A tyrosine on one helix, with an arginine close by on another, marks this site on a bacterial four-helix bundle protein. The structures and binding effects discussed here all come from computation rather than experiment.

Target sequence: MGNYKELIVWQKSVDLVTDIYSCTKNFPKEELYSLTSQIRRSSISIPSNIAEGHSRRSQIDYLQFLKIARGSCAEFETQLIISKNLNYLNTDEFDHLSKKSEEIAKMLNALITKLQTNS

Starting binder, a 71-residue minibinder: MSSERRKEVLREYIRQQIEDMRGYLDDEVAEEIIAELNDMDEEELEDFAMAMAGNEEELERALAEAEESLQ

Substitutions are always in the binder. Each candidate is made from the baseline, the best design so far, and compared with it.

## Positions 24 and 52

What does Y24R/M52V do? Predicted affinity falls sharply, and the baseline stays. The binder's loop residue Y24 lies against target K5, W10, Q11 and V14, while M52, in its third helix, rests on target I44 and S48. Shrinking or reshaping both contacts could loosen the fit, but the candidate has no reliable pose to confirm this.

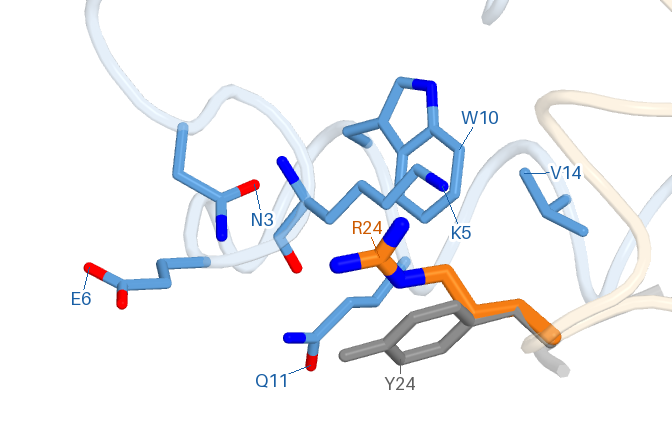
Y24R near target K5, W10, Q11 and V14, with the old side chain gray, the new one orange and target residues blue. Each close-up shows one of several predicted models, with close polar atoms joined by dashes; a bond that most other predictions lack is treated as absent in the text.

## Positions 24 and 26

How does Y24R/D26K compare? It is expected to enhance affinity and becomes the baseline. R24 gives up target K5 but keeps W10, Q11 and V14, and adds a salt bridge to D15. Arginine can pack with its stem while pairing its charged tip. K26 only grazes target T18, losing the backbone hydrogen bond of D26, and binder M21 gains contact with target S48. Either substitution may drive the gain.

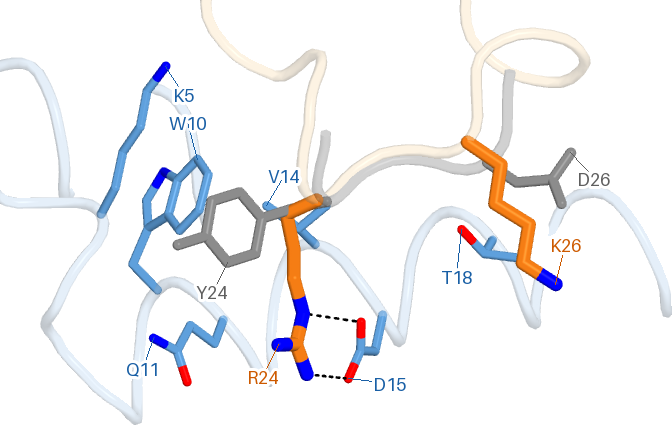
Y24R/D26K with target W10, Q11, V14, D15 and T18.

## Positions 25 and 58

What follows from L25V/E58Y? Predicted affinity decreases greatly. The binder's loop residue L25 covers target V14 and V17, a nonpolar patch that valine may be too short to reach. Tyrosine also removes the salt bridge from E58, in the fourth helix, to target R56. Without a dependable pose, both explanations are inferences.

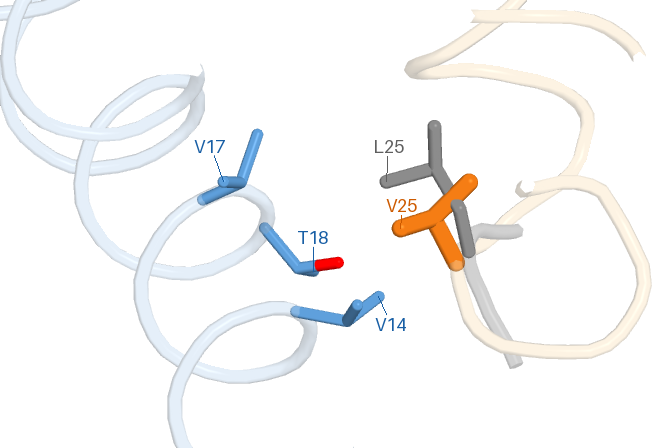
L25V beside target V14, V17 and T18.

## Positions 25 and 58 again

And L25K/E58P? This pair is computed to be highly unfavorable, with no convincing placement on the target. Lysine would bring charge to the target's two valines, while proline could distort the binder's fourth helix.

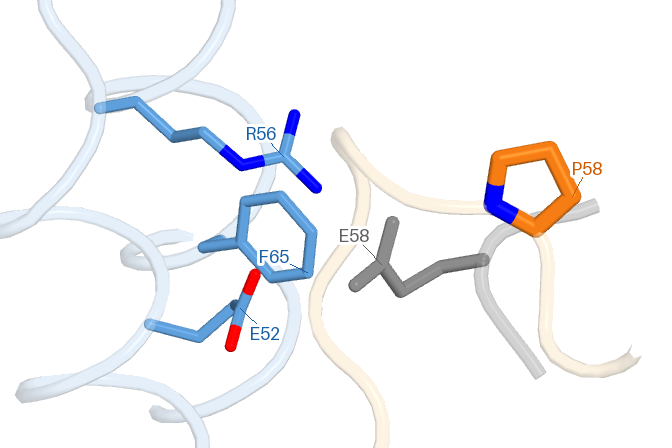
E58P near target E52, R56 and F65.

## Positions 24 and 52 again

What is the effect of R24K/M52L? It is expected to reduce affinity substantially. Lysine keeps the charge facing target D15 but lacks arginine's flat, broad tip. Leucine is branched where methionine flexes against target I44 and S48. The docking is too uncertain to show which difference matters.

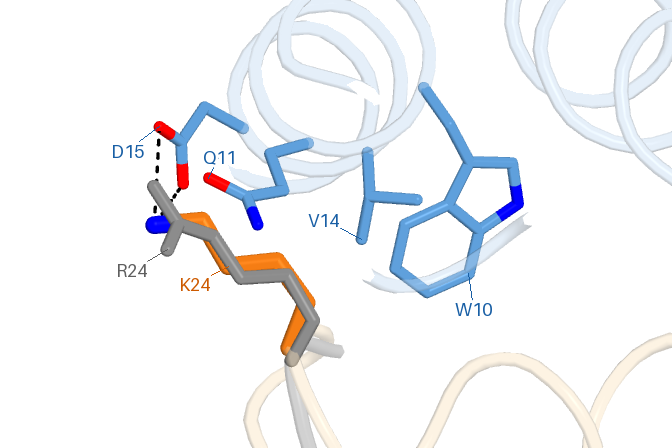
R24K with target W10, Q11, V14 and D15.

## Positions 33 and 58

How does I33E/E58K fare? It is predicted to be very damaging, and no trustworthy complex emerges. I33, in the binder's second helix, nestles against target Y21 and I44, where a carboxylate would probably be costly to bury. K58 would meanwhile face a like charge in target R56.

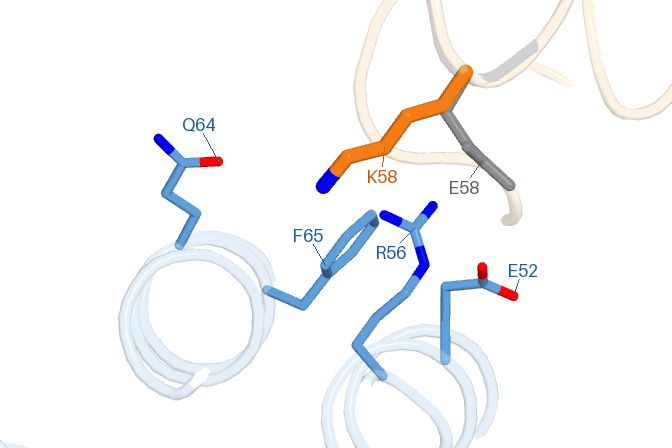
E58K near target E52, R56, Q64 and F65.

## Positions 32 and 36

What happens with E32Q/E36L? Predicted affinity drops steeply. Both of these second-helix glutamates touch target Y21 and form salt bridges with R40. E32 also pairs with target K25, and E36 hydrogen-bonds to Y21. Removing both charges plausibly dismantles this network, though the new binding mode is unresolved.

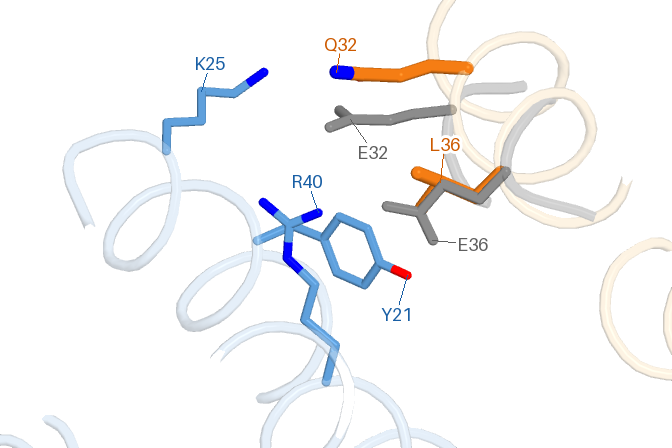
E32Q/E36L with target Y21, K25 and R40.

## Positions 36 and 54

Where does E36R/G54D lead? The result is computed to be strongly unfavorable, without a credible pose. R36 would confront target R40 with another positive charge. The binder's loop residue G54 only brushes target N49 and I68, but its backbone freedom may also matter.

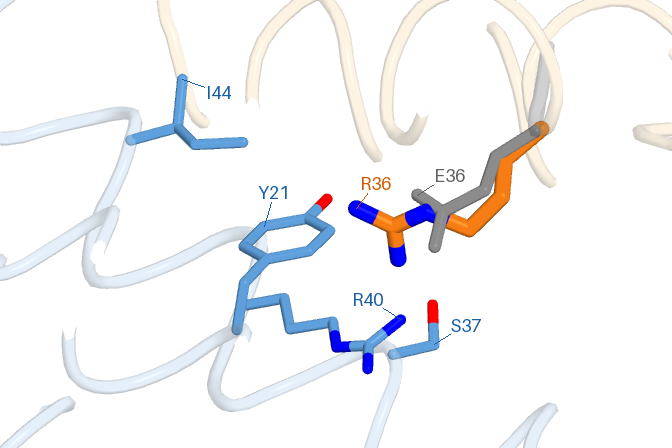
E36R near target Y21, S37, R40 and I44.

## Positions 22 and 51

What comes of R22K/A51L? It is predicted to be tolerated, with essentially no change, and is not carried forward. Either residue at binder position 22 merely skims target K5. In the third helix, L51 keeps alanine's contact with target R41 and backbone hydrogen bond to N49, but loses the one to S45. Binder E44 gains a backbone hydrogen bond to target R41, perhaps compensating.

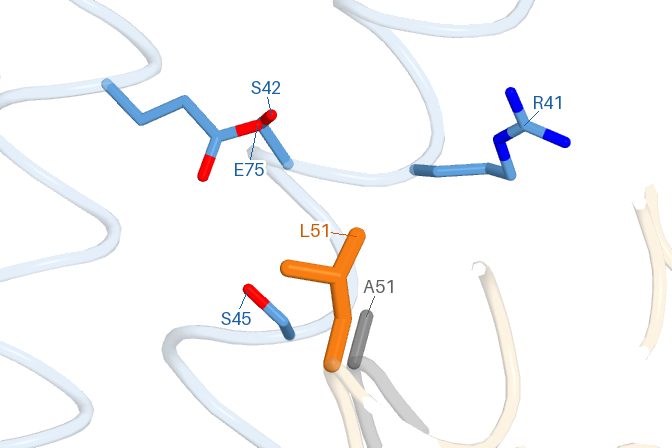
A51L with target R41, S42, S45 and E75.

## Positions 52 and 65

How does M52A/E65V perform? Predicted affinity falls a long way. A52 makes only glancing contact with target S45, S48 and N49, losing methionine's packing on I44 and S48 and its backbone hydrogen bond. Farther off, binder E32 loses its salt bridge to target R40, and E36 its packing on Y21. Binder position 65 has no lasting target contact in either form, so alanine's small size is the likelier cause.

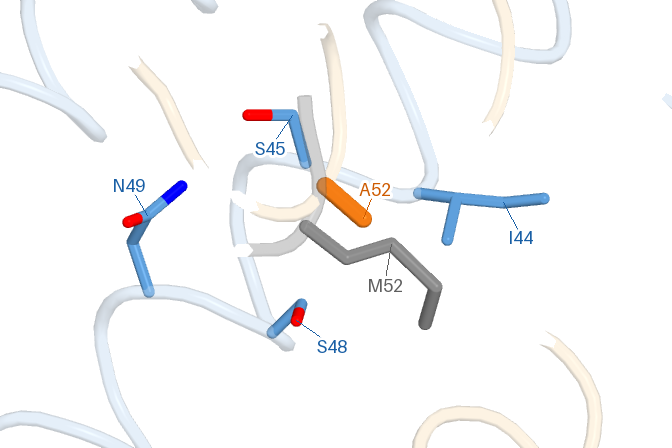
M52A beside target I44, S45, S48 and N49.

## Positions 48 and 51

What about F48K/A51D? It is expected to reduce affinity severely. The binder's third-helix F48 lays its ring against target R41 and I44, so lysine would trade a broad surface for a repelling charge. D51 might pair with R41 but would be awkward to bury. No well-defined complex is available to check either idea.

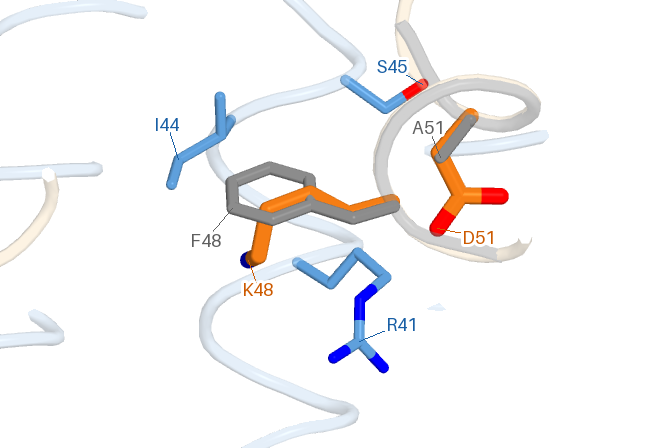
F48K/A51D with target R41, I44 and S45.

## Positions 33 and 36

What does I33L/E36A bring? Predicted affinity decreases markedly, and the binder's placement becomes uncertain. Leucine stays nonpolar but changes shape against target Y21 and I44. Alanine can neither pair with target R40 nor hydrogen-bond its side chain to Y21. Every replacement of E36 has fared badly, although each came with another substitution.

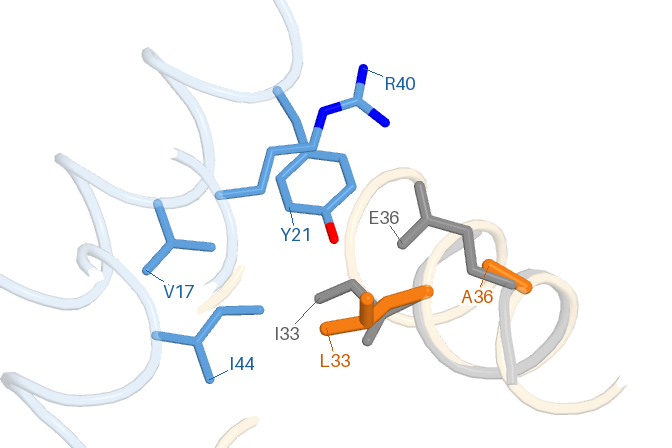
I33L/E36A with target V17, Y21, R40 and I44.

## Positions 52 and 61

How does M52V/R61K turn out? Predicted affinity rises, and this becomes the baseline. V52 retains packing on target S48 while losing I44 and the backbone hydrogen bond. K61, in the fourth helix, still sits near the like charge of target R56. These contacts do not explain the gain. M52V also appeared in the unfavorable first candidate, which lacked D26K and R61K, so context seems to matter.

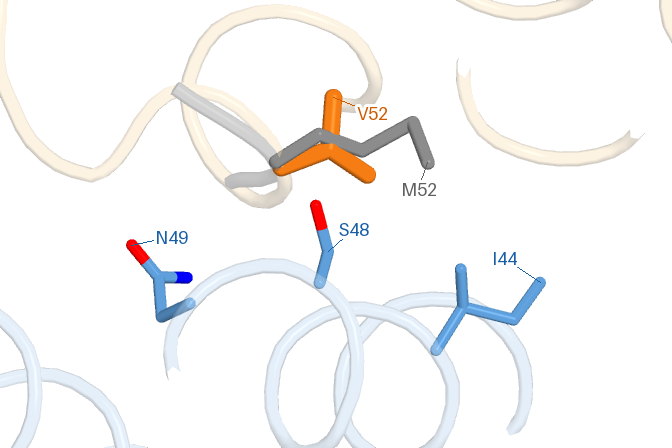
M52V beside target I44, S48 and N49.

## Positions 51 and 58

What changes with A51M/E58T? The pair is predicted to be advantageous and is adopted as the baseline. M51 spreads across target R41, S42 and S45, keeping the backbone hydrogen bond to N49 but not to S45. T58 exchanges the salt bridge to target R56 for a hydrogen bond, leaves F65, and rests on E52 without glutamate's like charge. Broader packing and less repulsion may both help, even though binder D47 loses contact with target R41.

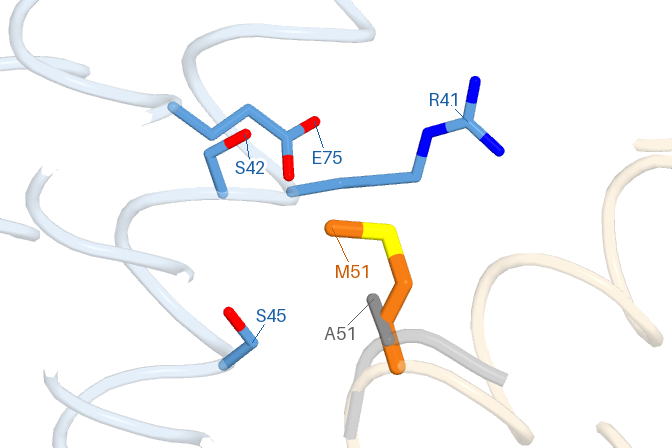
A51M with target R41, S42, S45 and E75.

## Positions 24 and 48

What results from R24K/F48V? It is computed to be deeply unfavorable and yields no secure pose. Lysine may again fit target W10 and D15 less well than arginine, and valine would cover less of target R41 and I44 than phenylalanine. Neither effect is isolated.

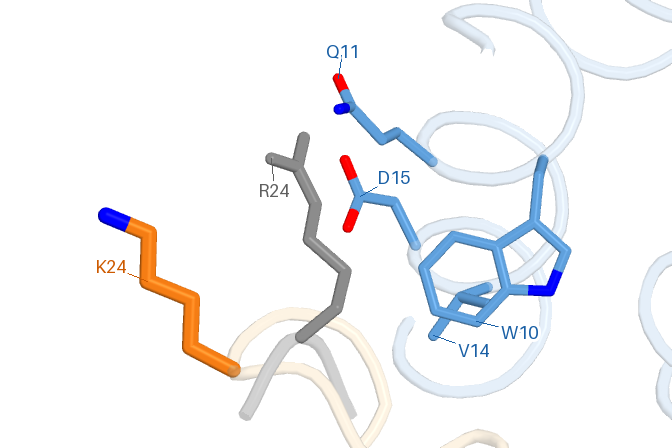
R24K near target W10, Q11, V14 and D15.

## Positions 28 and 54

What does E28W/G54N do? Predicted affinity falls considerably, so the baseline stands. In the second helix, W28 touches target Y21, S22 and K25 but forfeits glutamate's salt bridge to K25. N54 presses on target I68, which glycine only grazed, and binder T58 loses its packing on target E52. The added contact apparently cannot offset the lost charge pair or a disturbed loop.

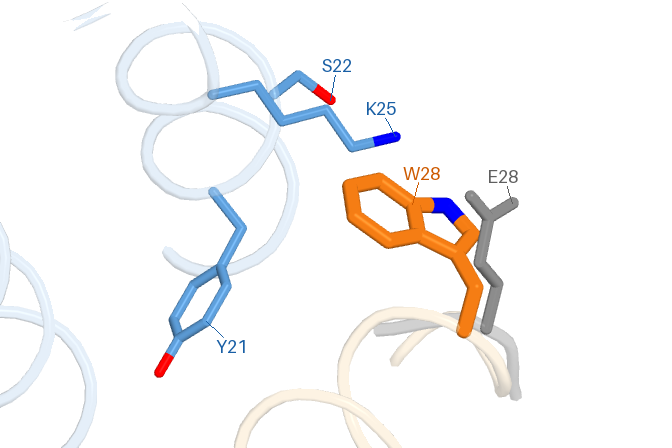
E28W with target Y21, S22 and K25.

## What the target wants

The best design carries Y24R/D26K/A51M/M52V/E58T/R61K. It has a confidently modelled interface and far higher predicted affinity than the start.

Final binder: MSSERRKEVLREYIRQQIEDMRGRLKDEVAEEIIAELNDMDEEELEDFAMMVAGNEETLEKALAEAEESLQ

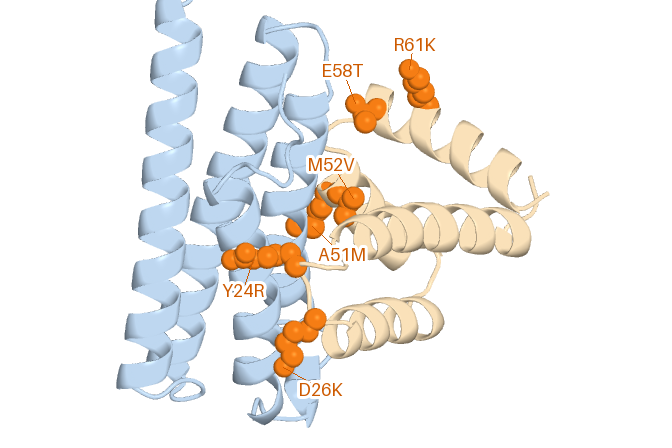
The final complex, with the target pale blue, the binder pale orange and side chains that differ from the start as orange spheres.

The predictions favor a nonpolar center, with binder L25 on target V14 and V17, I33 on Y21 and I44, and the ring of F48 on R41 and I44. Around it they favor matched charges: binder R24 with target D15, E28 with K25, and E32 and E36 with R40. Binder K26, resting on target T18, accompanies R24. Farther along, the preferred binder has flexible methionine at 51, compact valine at 52 against target S48, and a small, neutral hydrogen-bonding side chain at 58 between target E52 and R56.

They disfavor charged or smaller side chains in the nonpolar center, loss of the glutamates around target Y21, lysine at binder position 24, alanine or leucine at 52, and replacement of binder G54. Because substitutions came in pairs, each single-position preference remains an inference.